Side-chain replacements in a nanobody against a bacterial SH3 protein

The surface covered by the nanobody was a patch of strands and adjoining loops on ligand-binding protein SH3 from Gammaproteobacteria, where aliphatic and aromatic side chains lay among serines, threonines and lysines. Every structure and binding outcome described here was computed, and none was measured.

Target sequence: MWPNTTLPVKAKVLKPYQSAYPKPISFEVGEAVSLGEMDDEYPGWIRVTTADGNTGWAPLKYLVSSGPNDAIATTQYSAQELSAEAGESVELIKQLDGWAWCLDNEGRHGWLPSALLQPI

Starting nanobody: EVQLVESGGGLVRAGGSLRLSCAASLRSLTFSTFLMGWFRQDPGKEREFVAAIVWSNGRTSYPDSVKGRFTISKDNARNAVYLQMNNLKPEDTAVYYCAVLGGDLLDNSPEDYWGQGTQVTVSS

Predicted complex (target, then binder):
Amino acid sequence: MWPNTTLPVKAKVLKPYQSAYPKPISFEVGEAVSLGEMDDEYPGWIRVTTADGNTGWAPLKYLVSSGPNDAIATTQYSAQELSAEAGESVELIKQLDGWAWCLDNEGRHGWLPSALLQPI
Amino acid sequence: EVQLVESGGGLVRAGGSLRLSCAASLRSLTFSTFLMGWFRQDPGKEREFVAAIVWSNGRTSYPDSVKGRFTISKDNARNAVYLQMNNLKPEDTAVYYCAVLGGDLLDNSPEDYWGQGTQVTVSS
């Protein structure tokens, strides 16, 4: 976490990261989703199932509960991750609960773990 | 800034009805896709979602606790939403907040705006 850094900023990738999710979930504002378990590794992320049956991790902060296992999305979201090499430069757009939404040099957007990033 | 002005709270007996109103200065909003809605909170508890309407397409959402009793609607000309609350119960007692929520991952502008809250008290 970089509390005194105004985003967006450039950052260097400290270690390689390979995305593991071939079909990332997404949702729109107002979309209903089903909730699963909280992520043990990254507090603040919760398992989500979208109407098409796809599942993935999403920020709890982008959701409001509408029932015991149901929520409404308050923010447009994609779980898309970037793959990146050590030393690569990316632009940090947002940070949330241990992850950063980034733009790479090829114009692709996606999440990277904040711990792998060093603002330049 | 987006400003939210709430009205319509008050004291009502169980089984009664109230209608809340909220007008917003939506032209100051920096994101195009948003919902407008109502949340409520008792002292010492977490804020609870009550009702929402997606501004662009009018889709409404409610938790089971109010479904069938509460109805949200909007007025595009007045940039306002209304919450019709029927068959009120003592457990509906709370401060009710109007909110505008939205945004996307490409926009790092502020994502939410909240009203001051209006008290609803349902006596048994």

Residues were numbered sequentially along each chain, not by an antibody scheme. Those marked "target" belong to the target, and all others to the binder. In the starting model, Thr33 of CDR1 rested on target Val29, and Leu35 on target Val29 and Thr74. Framework residues Phe39 and Phe49 met target Val64, with Phe49 also covering target Ser66 and Ile72. CDR3 made backbone hydrogen bonds with target Thr74, Gln76, Lys94 and Trp101. A script chose the replacements, and each mutant was built from and compared with the incumbent, the best design up to that point.

The short version for Phe34Tyr, Arg59Ile and Gly103Ala: binding was predicted to improve. Position 34 in CDR1 grazed target Val29 with either ring. In CDR2, Arg59 had brushed target Gly30 and Glu31, whereas isoleucine made no lasting contact. In CDR3, alanine gave up the backbone hydrogen bond between Gly103 and target Gln76. The pose shifted, bringing Val54 onto target Val29, Leu101 onto target Val64 and Pro110 onto target Thr75. Meanwhile Phe49 left target Val64, Ser61 eased off target Ile72 and Asp104 left target Gln76. The gain may have come from this reseating, since no new side chain added a contact itself. The mutant became the incumbent.

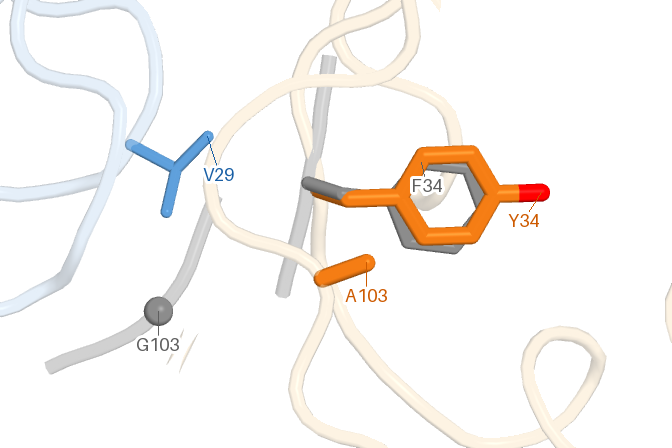
Gly103Ala and Phe34Tyr with target Val29, the old binder laid onto the new pose, showing old side chains in gray, new ones in orange and target residues in blue. The close-ups each come from a single predicted structure, whose polar contacts are dashed; the description keeps to bonds found in a majority of the models.

The annotation for Tyr34Arg with Pro110Asp was much weaker predicted binding. Arg34 only skimmed target Val29, as tyrosine had. Pro110 in CDR3 had lain against target Tyr62 and Thr75, and aspartate traded both for a salt bridge with target Lys61. Leu35 gained target Thr74 and Ala103 made a backbone hydrogen bond to target Thr75, but Thr33 lost target Val29. An exposed salt bridge competes with water, and it may have been poor compensation for the lost nonpolar packing. Neither replacement was kept.

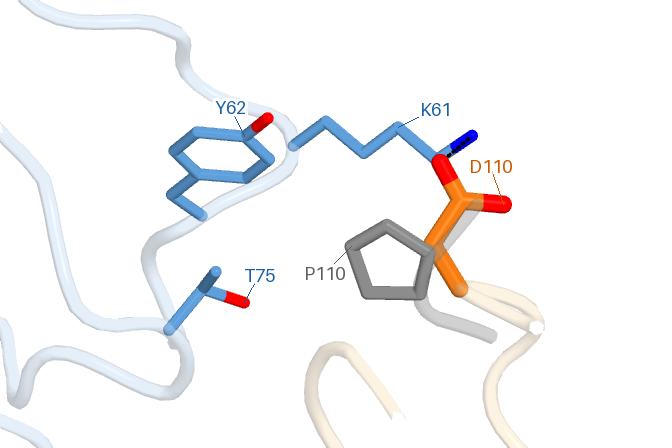
Pro110Asp with target Lys61, Tyr62 and Thr75.

The Val54Gly, Leu101Ile and Gly102Phe variant was expected to bind less tightly than the incumbent. Removing the Val54 side chain in CDR2 reduced its packing on target Val29 to a light touch there and at target Gly30. In CDR3, Ile101 preserved leucine's contacts with target Val64 and Thr74, while Phe102 lost glycine's slight contact with target Thr74 and Thr75. In the shifted pose, Asn57 hydrogen-bonded to the backbone of target Val29, and Ile59 reached target Glu28 and Gly30. These gains apparently did not offset the losses, which included Phe39 on target Val64 and Pro110 on target Thr75. The incumbent stayed.

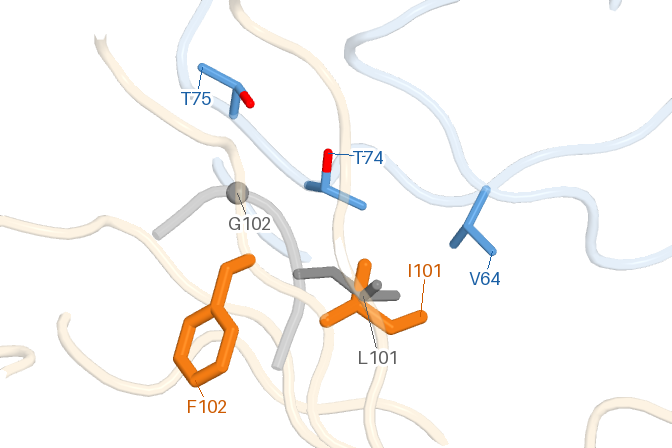
Leu101Ile and Gly102Phe with target Val64, Thr74 and Thr75.

For Leu35Gln, Gly102Tyr and Pro110Lys, the prediction in brief was far worse binding. The mutant had no reliable placement on the target, so only the old contacts offered clues. Leu35 had packed on target Ile72, Gly102 had lain near target Thr74 and Thr75, and Pro110 had covered target Tyr62 and Thr75. Making two nonpolar contact residues polar while adding a ring in place of glycine offered several possible causes. All three were dropped.

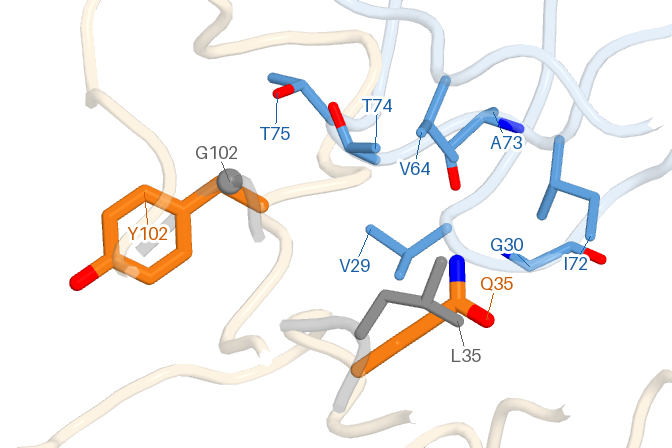
Leu35Gln and Gly102Tyr laid onto the earlier pose, with target Val29, Ile72, Thr74 and Thr75.

Leu35Phe, Val54Ile and Gly102Tyr together made the modelled binding much worse. Again, no trustworthy pose emerged. The residues that had faced target Ile72 and Val29 stayed hydrophobic but grew, as did position 102. Crowding was plausible, though it could not be assigned to any one site. The incumbent was retained.

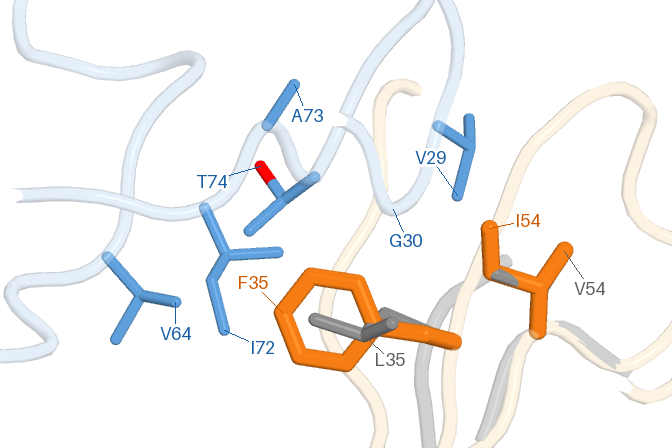
Leu35Phe and Val54Ile laid onto the earlier pose, with target Val29, Gly30 and Ile72.

The Thr33Asn, Asp104Glu and Asp107Glu variant was predicted to bind more tightly than the incumbent. Asn33 packed on target Val29 just as threonine had. The two CDR3 replacements kept their negative charge and added a methylene each. Glu104 just reached target Thr75, where aspartate had made no regular contact, and position 107 stayed clear of the target. Such small contact changes did not explain the gain. All three were carried forward in the new incumbent.

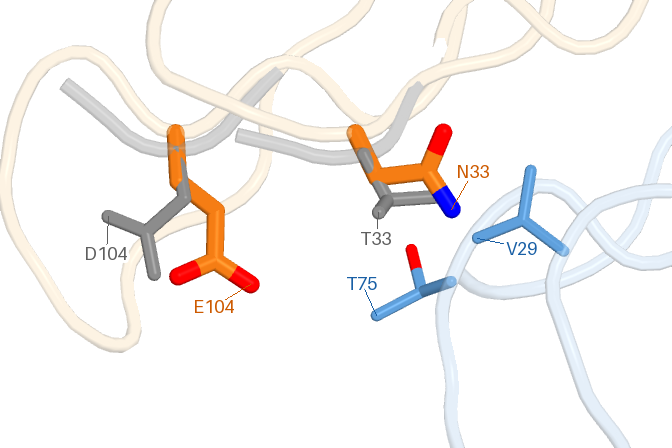
Thr33Asn and Asp104Glu with target Val29 and Thr75.

In short, Tyr34Phe, Leu35Val and Pro110Gly gave a steep fall in predicted binding. No dependable complex was obtained. Position 34, at the edge of target Val29, lost only a hydroxyl, but the residue that had met target Ile72 was shortened and the ring against target Tyr62 and Thr75 was removed. Glycine also allows far more backbone motion than proline, so CDR3 may have loosened. The mutant was set aside.

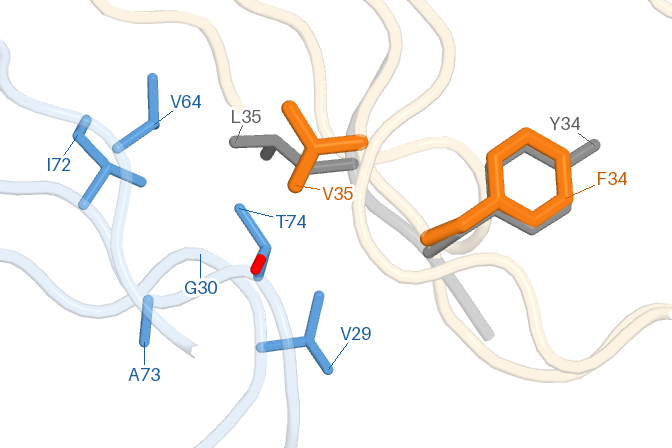
Leu35Val and Tyr34Phe laid out with target Val29, Ile72 and Thr74.

Asn33Thr, Tyr34Phe and Leu35Val were annotated as greatly weakening predicted binding. Thr33 still packed on target Val29, Phe34 lost the faint contact with it, and Val35 met target Thr74 instead of target Ile72. The first two replacements restored starting residues, which made the shorter side chain at 35 a reasonable suspect, although the reversions could also have undone earlier gains. None was adopted.

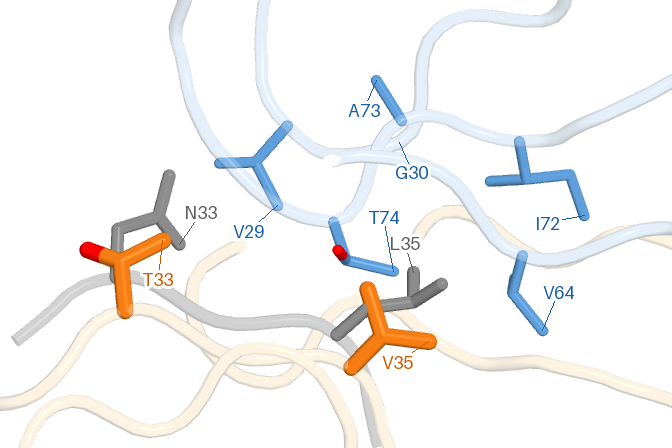
Leu35Val and Asn33Thr with target Val29, Ile72 and Thr74.

The Ser61Glu and Pro110Leu variant was expected to bind far less tightly than the incumbent. Ser61 in CDR2 had lightly touched target Gly30 and Ile72, and glutamate packed on the isoleucine. Leu110 kept proline's partners, target Tyr62 and Thr75, but Asn108 came off target Lys94. A carboxylate beside a hydrophobic residue could have been costly, as could losing proline's restraint on CDR3. The incumbent stood.

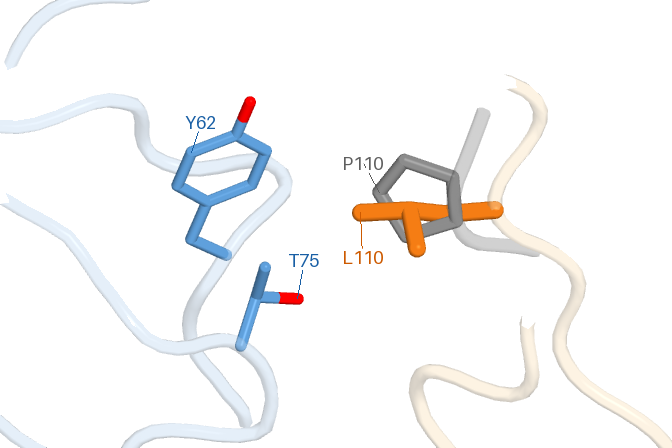
Pro110Leu with target Tyr62 and Thr75.

The summary for Leu35Val, Val54Ala and Ser61Arg was much poorer computed binding. Val35 again exchanged target Ile72 for target Thr74, and Ala54 stayed on target Val29 with less side chain to offer. Arg61 went beyond serine's light contacts, packing on target Ile72 and hydrogen-bonding to the backbone of target Gly30. However, Asn108 lost target Lys94 and Pro110 lost target Thr75. The new hydrogen bond seemingly could not make up for smaller hydrophobic residues and a less engaged CDR3. The replacements were discarded.

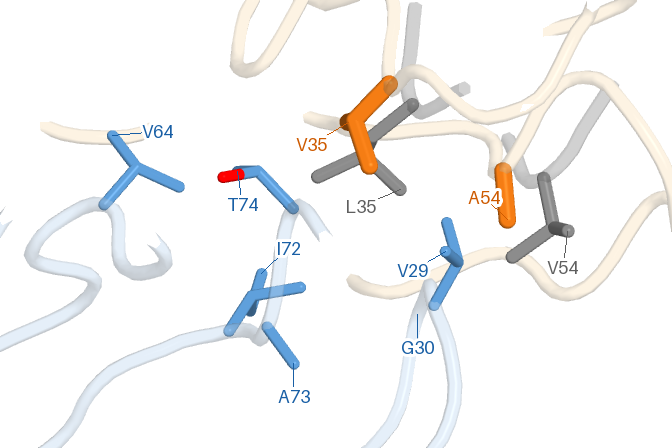
Leu35Val and Val54Ala with target Val29, Ile72 and Thr74.

Leu35Tyr, Leu101Lys and Glu104His made the nanobody a far weaker binder in the prediction. It adopted a different pose. Tyr35 lay against target Met38, Pro43, Gly44 and Leu60 instead of target Ile72, and hydrogen-bonded to the backbone of target Pro43. Lys101 abandoned leucine's place on target Val64 and Thr74 and only brushed target Lys61 and Asp97. His104 lost the slight contact with target Thr75. Added bulk at 35 and charge at 101 may have been incompatible with the earlier seat. The incumbent was unchanged.

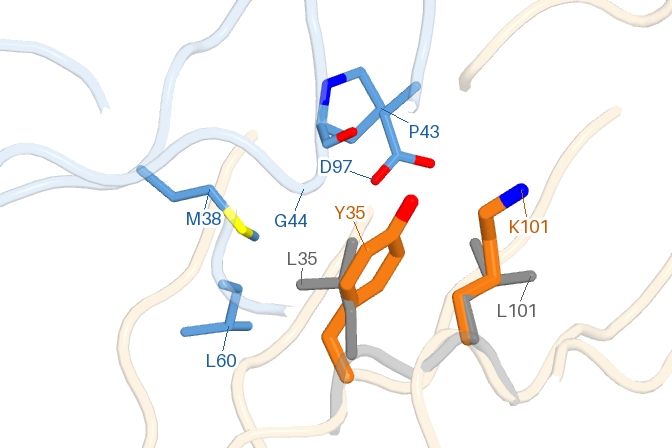
Leu35Tyr and Leu101Lys, the old binder laid onto the new pose, with target Met38, Pro43, Gly44, Leu60 and Asp97.

The Tyr34Trp, Leu35Val and Leu101His variant was predicted to bind much less tightly than the incumbent. Its position on the target remained uncertain. The ring near target Val29 had been enlarged, the leucine on target Ile72 shortened, and the leucine on target Val64 and Thr74 exchanged for a polar ring. Disturbing both leucines may have removed too much hydrophobic support. Nothing was carried forward.

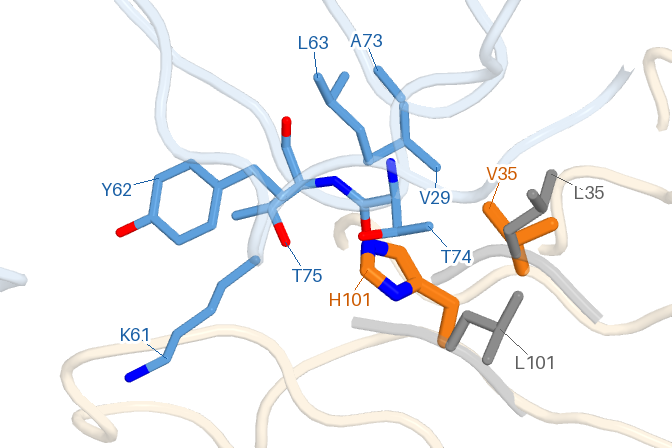
Leu35Val and Leu101His laid onto the earlier pose, with target Val29, Tyr62, Thr74 and Thr75.

The short version for Tyr34Leu, Leu35His and Leu101Val: a large predicted loss of binding. No convincing pose was found. Here the aromatic ring near target Val29 was removed, the polar ring went to the position that had faced target Ile72, and valine shortened the reach toward target Val64 and Thr74. The same loss of hydrophobic support was a possible cause, and the incumbent remained.

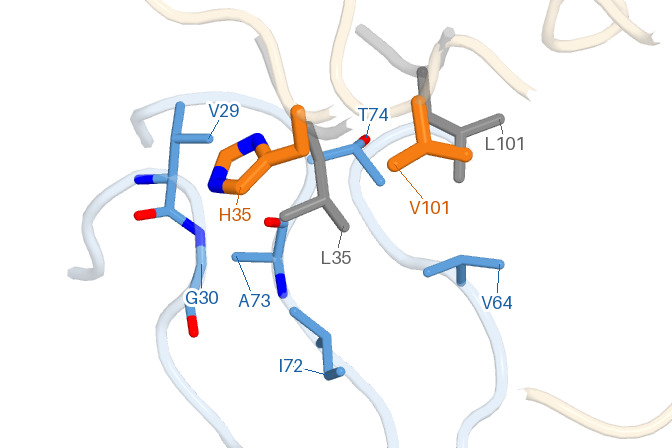
Leu35His and Leu101Val laid onto the earlier pose, with target Val64, Ile72 and Thr74.

The annotation for Asn33Glu with Tyr34Pro read as far worse modelled binding. Glu33 only grazed target Val29, where asparagine had packed, and Pro34 touched it as lightly as tyrosine had. The contact change was small for so large a loss. A charge next to valine, or a proline that distorted CDR1, might have accounted for it. Both were rejected.

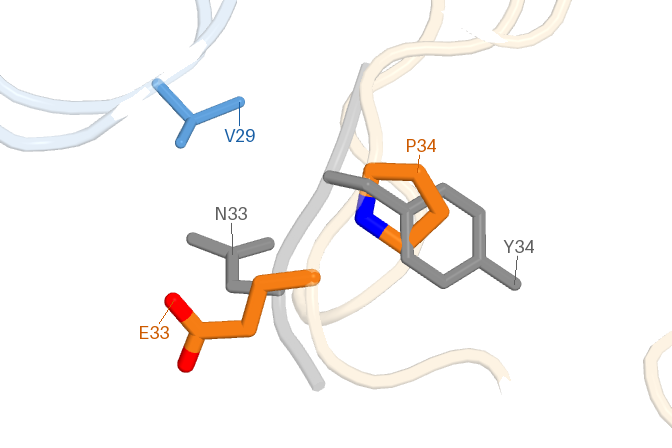
Asn33Glu and Tyr34Pro with target Val29.

The Ser61Leu and Leu106Ile variant was expected to bind more tightly than the incumbent. Leu61 turned serine's light touches into packing on target Gly30 and Ile72, while Leu35 ceased to pack on that isoleucine. Position 106 in CDR3 had no consistent target contact before or after. Leucine could cover this nonpolar spot without the charge that glutamate and arginine had brought, making it the likelier contributor, though it was not tested alone. The mutant became the incumbent.

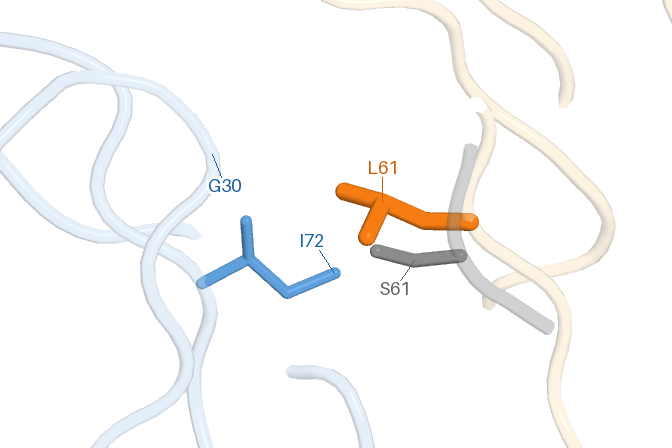
Ser61Leu with target Gly30 and Ile72.

For Asn33Val, Gly102Thr and Asn108Glu, the brief verdict was much weaker predicted binding. The mutant could not be placed with confidence. Asn33 had rested on target Val29, Gly102 had skirted target Thr74 and Thr75, and Asn108 in CDR3 had packed on target Ile93 and Lys94. Valine beside valine and glutamate beside lysine looked complementary, but did not rescue the combination. A branched residue at 102 may have fitted the loop poorly. The incumbent was kept.

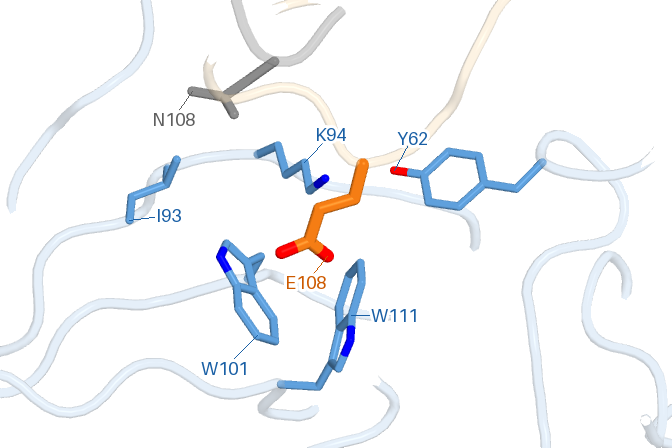
Asn108Glu laid onto the earlier pose, with target Tyr62, Ile93, Lys94, Trp101 and Trp111.

Leu101Tyr with Gly102Thr made computed binding far worse. This mutant also lacked a credible pose. A large ring replaced the leucine on target Val64 and Thr74, and its neighbour gained a side chain close to target Thr74 and Thr75. Every mutant that replaced Gly102 had fared worse, consistent with a need for little bulk or for glycine's backbone freedom. Neither replacement was retained.

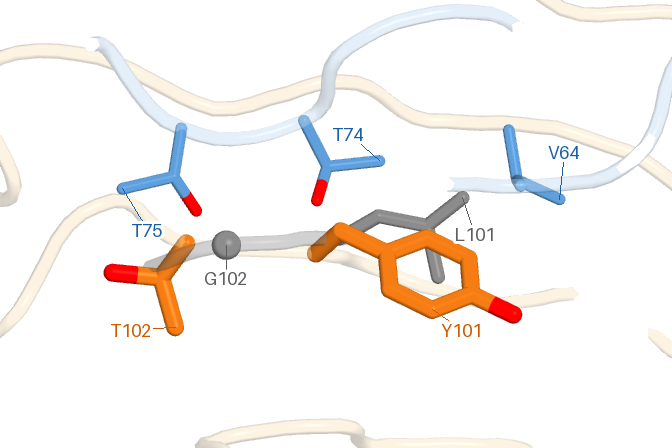
Leu101Tyr and Gly102Thr with target Val64, Thr74 and Thr75.

The best design overall was the incumbent carrying Thr33Asn, Phe34Tyr, Arg59Ile, Ser61Leu, Gly103Ala, Asp104Glu, Leu106Ile and Asp107Glu. It was predicted to bind far better than the starting nanobody, with a confidently modelled interface.

Final nanobody: EVQLVESGGGLVRAGGSLRLSCAASLRSLTFSNYLMGWFRQDPGKEREFVAAIVWSNGITLYPDSVKGRFTISKDNARNAVYLQMNNLKPEDTAVYYCAVLGAELIENSPEDYWGQGTQVTVSS

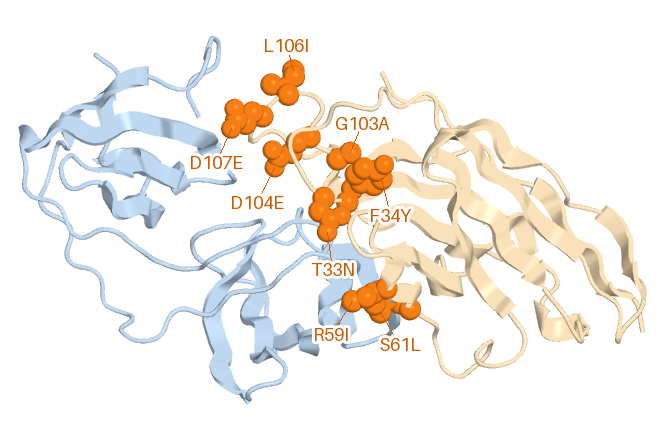
The whole final complex, with the target in pale blue, the binder in pale orange and side chains that differ from the start as orange spheres.

The predictions favored an interface carried by close, largely nonpolar packing. Target Val29 was covered by the neutral Asn33 and the small hydrophobic Val54, and target Gly30 and Ile72 by the aliphatic Leu61. The framework supplied aromatic rings, Phe39 on target Val64 and Phe49 on target Ser66 and Ile72. CDR3 placed Leu101 on target Val64 and Thr74, the rigid Pro110 on target Tyr62 and Thr75, and the neutral Asn108 on target Ile93 and Lys94. Keeping Gly102 and Leu35 was also favored, even though neither packed on the target in the final model and they may have served by shaping the binder.

The predictions disfavored mutants that put charge at 33, 61, 101 or 110, added a side chain at 102, or replaced Leu35, Val54, Leu101 or Pro110 with anything tried. A new salt bridge or hydrogen bond did not redeem mutants that gave up existing packing. Because replacements always came in groups, these preferences were inferred from recurring patterns and were not established for any single position.